Designing a nanobody against an ASCH domain-containing protein

The target, an ASCH domain-containing protein from Micrococcaceae: MTLLPDTYFYPDAQGRRILRFNKRYHDAVMSGEKTTTIRWDEPVEAGQATFVFEDHPEFAHVEGEIISVGQTRLQDLDDEHARGLKAHYPLMPEDAVLSHVSFRVHAAR

The starting nanobody: QVQLQESGGGLVQAGGSLRLSCAASGQIVSLYVIGWFRQAPGKEREFVALISWTGRTTYYADSVQGRFTISRDNAETTVYLQMNSLKPEDTAVYYCAALWYPPNTDSESYDYWGQGTQVTVSS

Modelled complex:
């Protein structure tokens, strides 16, 4: 086993939680412009976390913290926001319950 | 960089079963959605089944629902497609593919593809 720590298979089982991002969000997450995200069908819990960005040659990741996890019904979002999420999650049902995740990255030194 | 290799294809009589394997390697491959697609001669590639990176979400094409089961073993970075009650129309080359984005049945959304394994179901 040379590539992945155990925590990447089991976000809650053996250690650090994982929050995955498309690579386009790297700069916004690192700068603190993006501090929230909405997830469907993805286990998310508050606590220390590793943020993993798509397509990094050597496993791009950043340490940080999931501050809070709230729940929101898809039906309670405004139409524009709901439309965007439906496009992002084409298999999501109309009665979905979503996780509203607040997070921060730890500053690099 | 994700590399995928299918195995388990072959010849089977109608009503029979096969289990396909998709061995995945590369950095953080356990964080990808894995999907199975198939392509018969003269036909477009079609979606068969997918499993999310956590294994909590699975989806099946209507034509295989109730007959095929997808599962994954992230400790061995392998995804399986159990195919039961096979029919001649299931004959195709089967491909596994990997996707970082949320689960999707559109083949154009998948970034990495295996080489394929032939399944032939005789009547």
């Amino acid at each position: 086993m040379t590539l992945l720590p155990d925590t990447y298979f089991y976000p809650d089982a053996q250690g650090r939680r994982i929050l995955r991002f498309n690579k386009r969000y790297h700069d916004a997450v690192m700068s603190g412009e993006k501090t929230t995200t909405i997830r469907w069908d993805e286990p998310v819990e508050a606590g220390q976390a590793t943020f993993v960005f798509e397509d990094h040659p050597e496993f791009a990741h950043v340490e940080g913290e999931i501050i809070s996890v709230g729940q929101t019904r898809l039906q309670d979002l405004d139409d524009e926001h709901a439309r965007g999420l439906k496009a992002h999650y084409p298999l999501m049902p109309e009665d979905a319950v979503l996780s509203h995740v607040s997070f921060r990255v730890h500053a690099a030194r | 960089q994700v590399q995928l290799q299918e195995s388990g294809g072959g010849l089977v009589q109608a009503g029979g079963s096969l289990r396909l394997s998709c061995a995945a390697s590369g950095q953080i491959v356990s964080l990808y959605v894995i999907g199975w697609f198939r392509q018969a001669p003269g036909k477009e590639r079609e979606f068969v089944a997918l499993i999310s990176w956590t294994g909590r979400t699975t989806y099946y094409a209507d034509s295989v629902q109730g007959r095929f089961t997808i599962s994954r073993d992230n400790a061995e970075t392998t995804v399986y497609l159990q195919m039961n009650s096979l029919k001649p129309e299931d004959t195709a080359v089967y491909y596994c593919a990997a996707l970082w984005y949320p689960p999707n049945t559109d083949s154009e959304s998948y970034d990495y593809w295996g080489q394929g394994t032939q399944v032939t179901v005789s009547s």

Every structure and every change in binding here is computed, not measured. Residues are numbered sequentially along each chain, without an antibody numbering scheme.

The site centres on target strands carrying Ile18, Arg20, Phe21 and Val52. Around them lie acidic loop residues (Asp41, Glu42, Glu54, Asp55) and a patch running from His88 to Leu91. The nanobody reaches Arg20 with Leu31 of CDR1, Trp53 of CDR2 and Trp100 of CDR3. Each step modifies the best design so far, which we call the baseline.

Step 1. With Q27L, W53H and Y59I, predicted affinity is lower. In the baseline, Gln27 grazes target Pro57, Trp53 rests against target Arg20 and Glu42, and Tyr59 meets target Leu91. The variant has no reliable pose. Shrinking two aromatic side chains may cost contact surface, but we cannot separate the three substitutions.

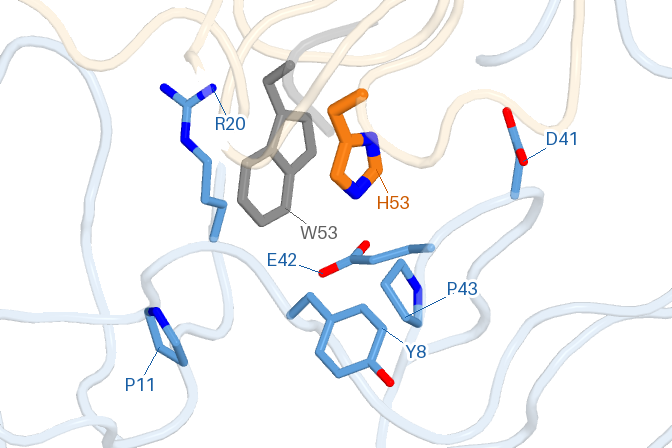
W53H near target Arg20 and Glu42, with the old side chain gray, the new one orange and target residues blue. These views use one predicted model apiece and draw its polar contacts as dashes; the text follows the consensus of the predictions, so the two can differ.

Step 2. L31F, T57Y and Y59F are together predicted to be harmful. Leu31 normally nestles among target Ile18, Arg20 and Val52, while Thr57 hydrogen-bonds to target Asp41. Rings could crowd either spot, and position 59 also loses its hydroxyl. Without a dependable model of the complex, the cause stays open.

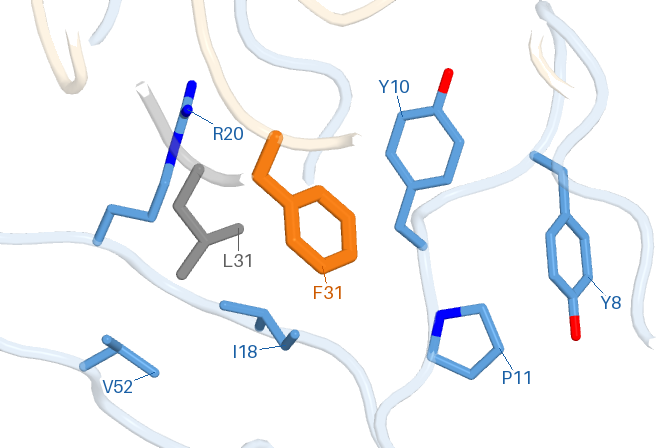
L31F near target Ile18, Arg20 and Val52.

Step 3. After G26M, I28F and T54D, the modelled interaction gets weaker. Gly26 and Thr54 have no stable target contact, and Ile28 only brushes target Val52. The old contacts therefore explain little, and the variant cannot be placed with confidence.

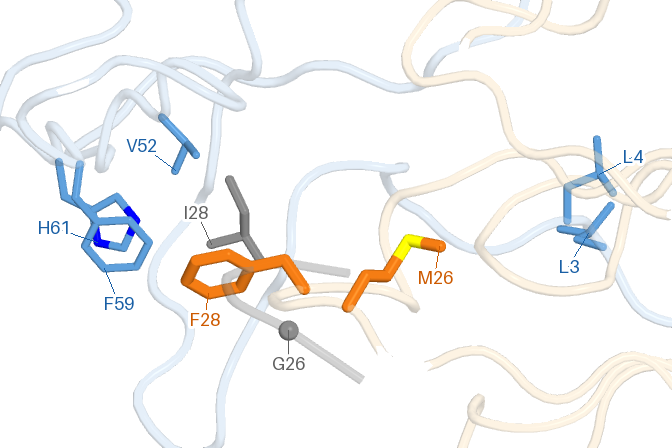
I28F and G26M near target Leu4, Val52 and Phe59.

Step 4. The combination V29P, L31F and Y32L is predicted to bind worse, again with an uncertain pose. Val29 has no lasting contact, and Tyr32 just reaches target Asp55. Proline might reshape CDR1 close to Leu31, whose backbone bonds to target Arg20. L31F has now appeared in two weaker variants, though never alone.

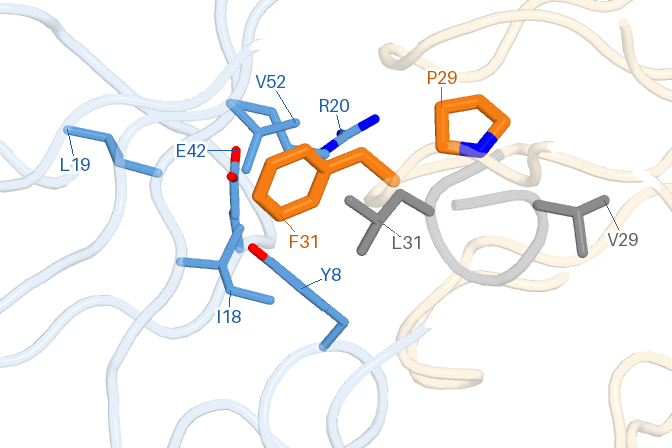
L31F and V29P, laid onto the earlier pose, near target Ile18, Arg20 and Val52.

Step 5. With T57S and Y59W, predicted affinity is higher. In CDR2, Ser57 keeps the hydrogen bond to target Asp41 while giving up threonine's packing there. Trp59 covers target Trp40 as well as Leu91, so its larger ring plausibly buries more nonpolar surface. The pose shifts, and the nanobody's Tyr112 loses its bond to target Asp55. We carry both substitutions forward without knowing their separate shares.

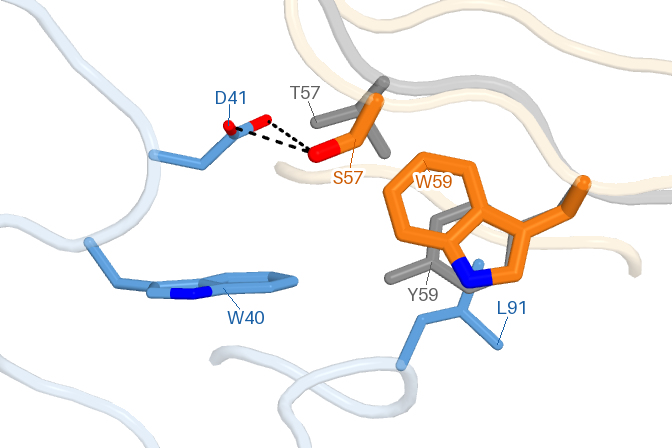
Y59W and T57S near target Trp40, Asp41 and Leu91.

Step 6. I28L, S30G and V33T, all in CDR1, make the modelled interaction stronger. Position 28 moves from target Phe59 to Val52. Position 30 trades packing on target Tyr10 for a light touch on Phe9, and position 33 stays out of contact. The nanobody's Leu50 also stops packing against target Leu91. These contacts do not explain the gain, although glycine may let the loop settle more comfortably. All three join the baseline.

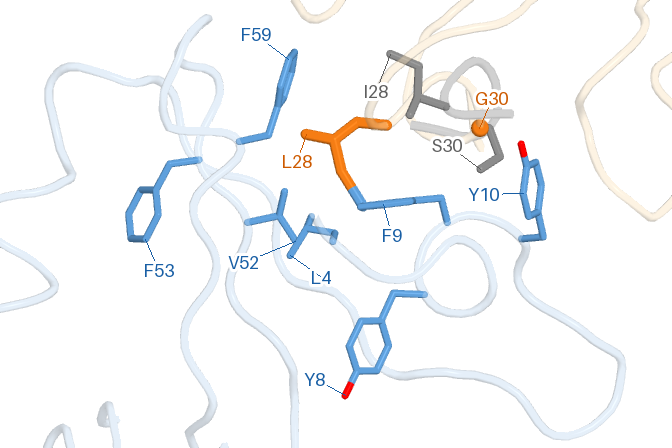
I28L and S30G near target Phe9, Tyr10, Val52 and Phe59.

Step 7. Y101D is predicted to bind far better. Tyr101 in CDR3 hardly reaches target His88, whereas Asp101 hydrogen-bonds to target Asn22. Elsewhere in the nanobody, Trp100 gains packing on target Phe21 and Tyr112 recovers its bond to target Asp55. The new carboxylate sits near target Glu54, a like charge, but the added bond and better seating of CDR3 appear to outweigh any repulsion. This becomes the baseline.

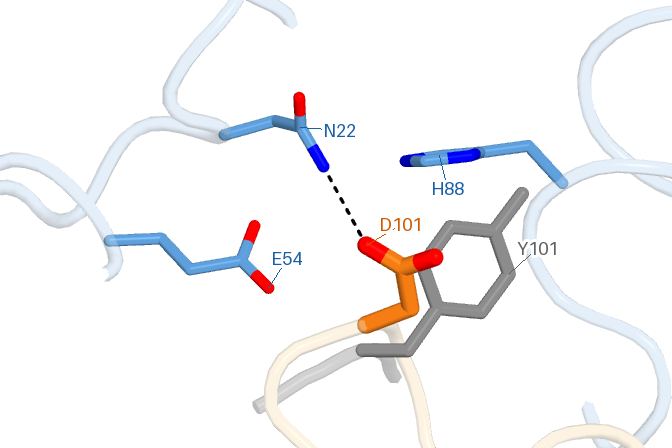
Y101D near target Asn22, Glu54 and His88.

Step 8. With G30F and P103I, the modelled interaction gets much weaker. In this baseline, Gly30 forms a backbone-to-backbone hydrogen bond with target Tyr8, which Phe30 replaces with packing on Thr7 and Tyr8. Pro103 only skims target Pro90 and Leu91, while Ile103 packs against Trp40 and Leu91. The pose shifts, Trp100 leaves target Phe53, and Asp101 swaps target Asn22 for a salt bridge with Arg20. The new contacts seem to be poor compensation for the disturbed ones.

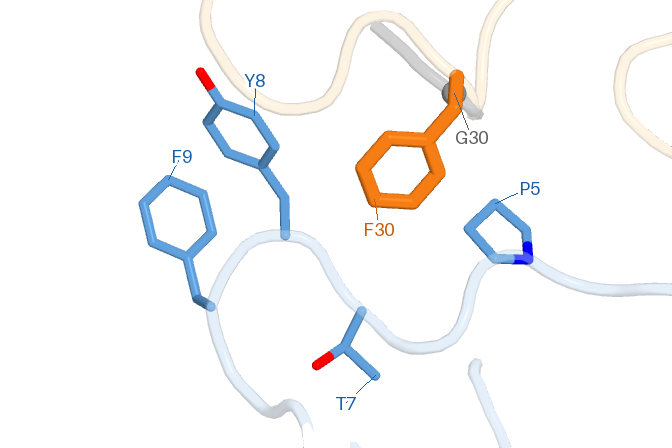
G30F near target Thr7, Tyr8 and Phe9.

Step 9. N104W and T105I lower predicted affinity sharply. Asn104 in CDR3 rests on target Pro90, and Trp104 extends that contact to Leu91. But where Thr105 sat against Leu91, Ile105 only grazes it. Extra hydrophobic bulk may simply not fit this end of the loop.

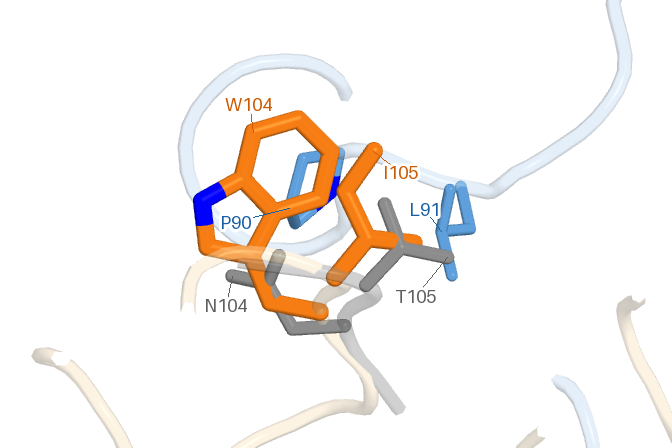
N104W and T105I near target Pro90 and Leu91.

Step 10. T54Y is predicted to be harmful. Thr54 in CDR2 now lies against target Tyr10, and tyrosine keeps that contact while adding Pro43. However, the nanobody's Arg56 loses its own contact with Pro43, and Tyr32 loses a hydrogen bond to target Asp55. The ring may be displacing a neighbour more than filling empty space.

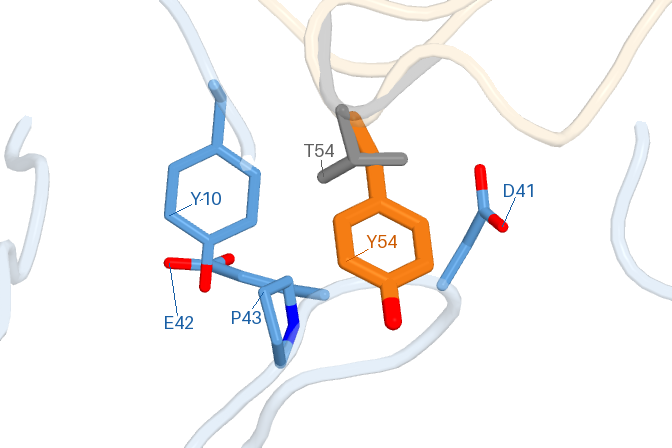
T54Y near target Tyr10 and Pro43.

Step 11. The variant with L31K, L50W and R56L is predicted to bind much worse. Leu31 sits among target Tyr8, Ile18, Arg20 and Val52, Leu50 is at the fringe of target Leu91, and Arg56 lies on target Pro43. No trustworthy pose emerges. Lysine in a largely nonpolar pocket beside an arginine is a reasonable suspect, but the other two substitutions could contribute.

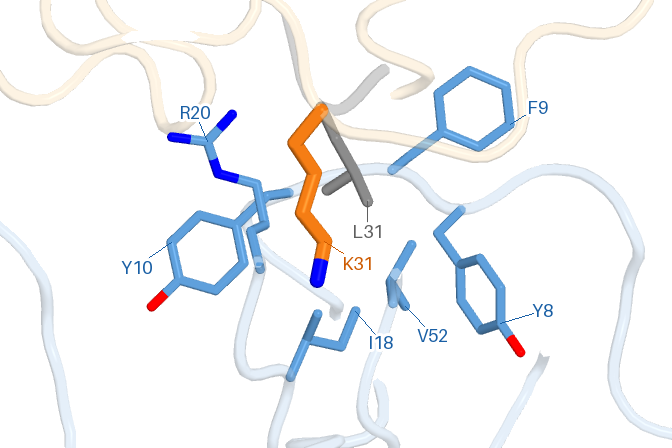
L31K, laid onto the earlier pose, near target Tyr8, Ile18, Arg20 and Val52.

Step 12. W100I makes the modelled interaction far weaker. Trp100 spans target Arg20, Phe21, Val52, Phe53 and Glu54, and hydrogen-bonds to the backbone of Phe21. Isoleucine retains only the Glu54 packing and the main-chain bond to Arg20, since it has neither the broad ring nor its NH donor. The nanobody's Tyr32 and Asp101 lose their hydrogen bonds too, and Leu31 comes away from target Ile18. We can infer that this tryptophan supports the surrounding interface.

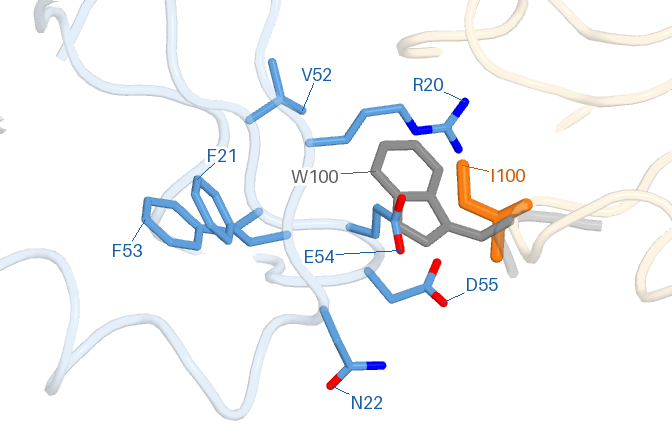
W100I near target Arg20, Phe21, Val52, Phe53 and Glu54.

Step 13. With Y32R, predicted affinity is much lower. Tyr32 in CDR1 hydrogen-bonds to target Asp55, so arginine might seem a natural partner, yet the variant finds no convincing pose. Perhaps the rigid ring positions the bond in a way a flexible chain cannot, or target Arg20 repels the new charge.

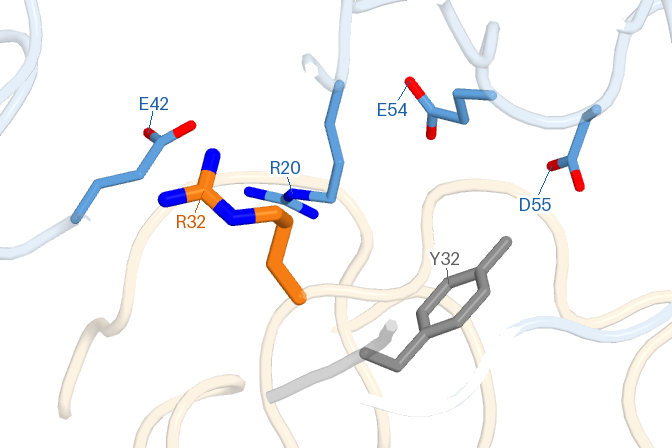
Y32R, laid onto the earlier pose, near target Arg20, Glu54 and Asp55.

Step 14. L28T, D111F and Y112L are predicted to be very harmful. Leu28 now packs against target Tyr8, Asp111 lies near the like-charged target Glu54, and Tyr112 bonds to target Asp55. None of the replacements holds a contact. The pose shifts and Tyr32 also lets go of Asp55, so any relief of repulsion seems outweighed by these losses.

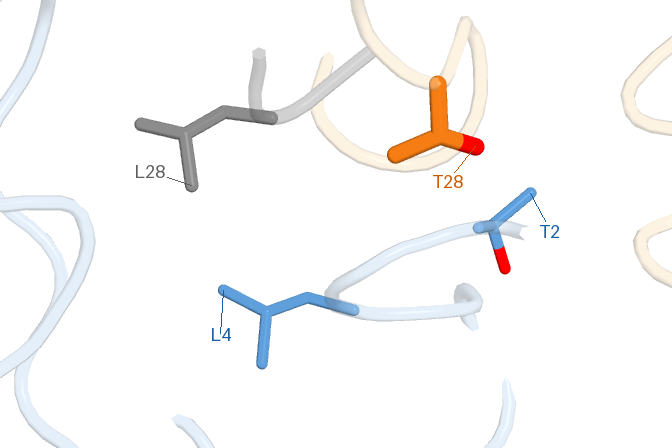
L28T, with the old binder laid onto the new pose, near target Thr2 and Leu4.

Step 15. N104W alone is predicted to bind worse. The ring again adds target Leu91 to Pro90, but the nanobody's Thr105 loses its packing on Leu91, suggesting that the two compete. The drop is smaller than in step 9, so T105I probably added to that penalty.

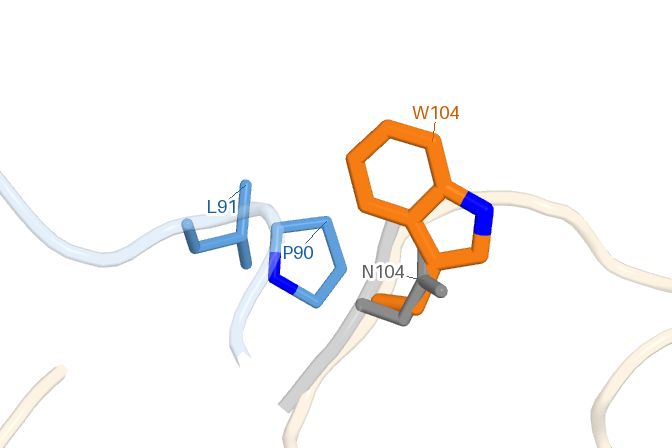
N104W near target Pro90 and Leu91.

Step 16. N104Y weakens the modelled interaction greatly. Tyrosine rests on target Pro90 as asparagine does, and the nanobody's Leu50 even gains packing on target Leu91. The contacts do not account for the loss. Both aromatics fare worse than asparagine here, but size alone cannot be the reason, since the larger tryptophan costs less.

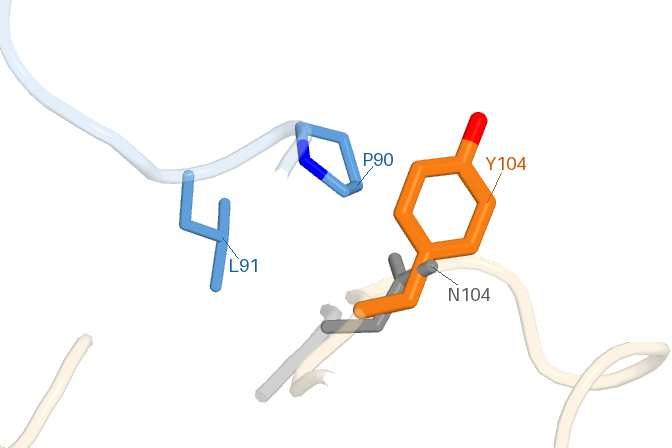
N104Y near target Pro90 and Leu91.

Step 17. After P102F, predicted affinity is far lower. Pro102 in CDR3 fits against target His88 and Tyr89, while phenylalanine leaves His88 and reaches Arg39, Trp40, Tyr89 and Met92. Meanwhile, Asp101 loses its bond to target Asn22 and Leu31 its packing on target Arg20. Proline's compact, rigid ring probably helps hold the loop in place.

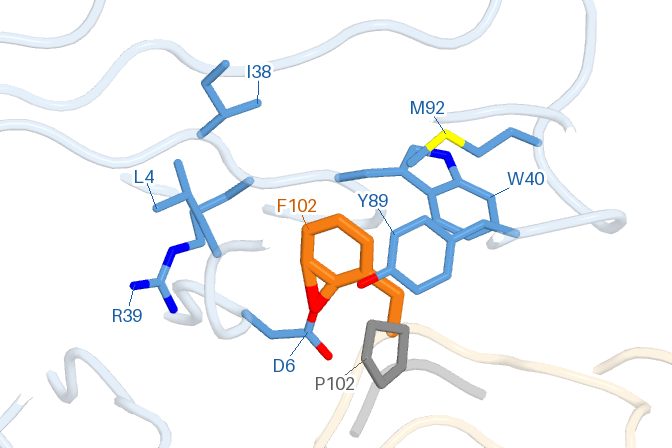
P102F near target Arg39, Trp40, Tyr89 and Met92.

Step 18. With L28F, G30S and W59Y, the design is predicted to bind worse. The pose shifts, and position 28 leaves target Tyr8 for Val52 and His61. Ser30 lacks glycine's backbone bond to Tyr8, and Tyr59 keeps target Leu91 but loses Trp40. Reverting positions 30 and 59 fits our reading of steps 5 and 6, though no single substitution can be blamed.

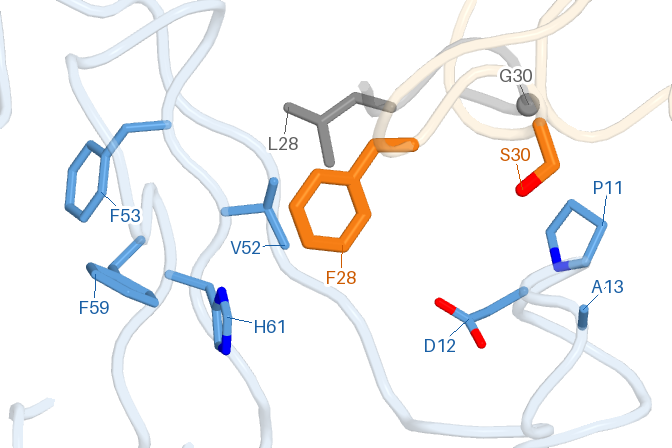
L28F and G30S near target Val52, Phe59 and His61.

The best design overall comes from step 7 and carries I28L, S30G, V33T, T57S, Y59W and Y101D. It is predicted to bind far better than the start, with a confidently modelled interface.

Its sequence: QVQLQESGGGLVQAGGSLRLSCAASGQLVGLYTIGWFRQAPGKEREFVALISWTGRSTWYADSVQGRFTISRDNAETTVYLQMNSLKPEDTAVYYCAALWDPPNTDSESYDYWGQGTQVTVSS

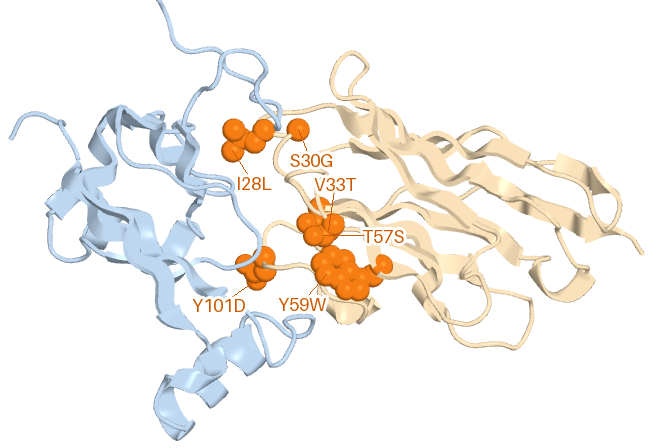
The final complex, with the target pale blue, the nanobody pale orange and side chains that differ from the start as orange spheres.

So what does this target want? At the centre, the predictions favor tryptophan at binder position 100, covering the strands around target Arg20 and Phe21. Beside it, they favor a short hydrogen-bonding aspartate at 101 for target Asn22, and a compact proline at 102 against target His88 and Tyr89. Tyrosine at 32, joined in the model by Tyr112, bonds to target Asp55.

With less certainty, because these positions changed only in groups, they favor leucines at 28 and 31 for nonpolar packing, and glycine at 30 against the backbone of target Tyr8. The same caution applies to Trp53 on target Arg20 and Glu42, a small hydroxyl at 57 for target Asp41, and a broad ring at 59 over target Trp40 and Leu91.

The predictions disfavor aromatics at binder positions 54, 102 and 104, isoleucine at 100, and arginine at 32. Above all, they argue against added bulk that gains local contacts while costing established hydrogen bonds.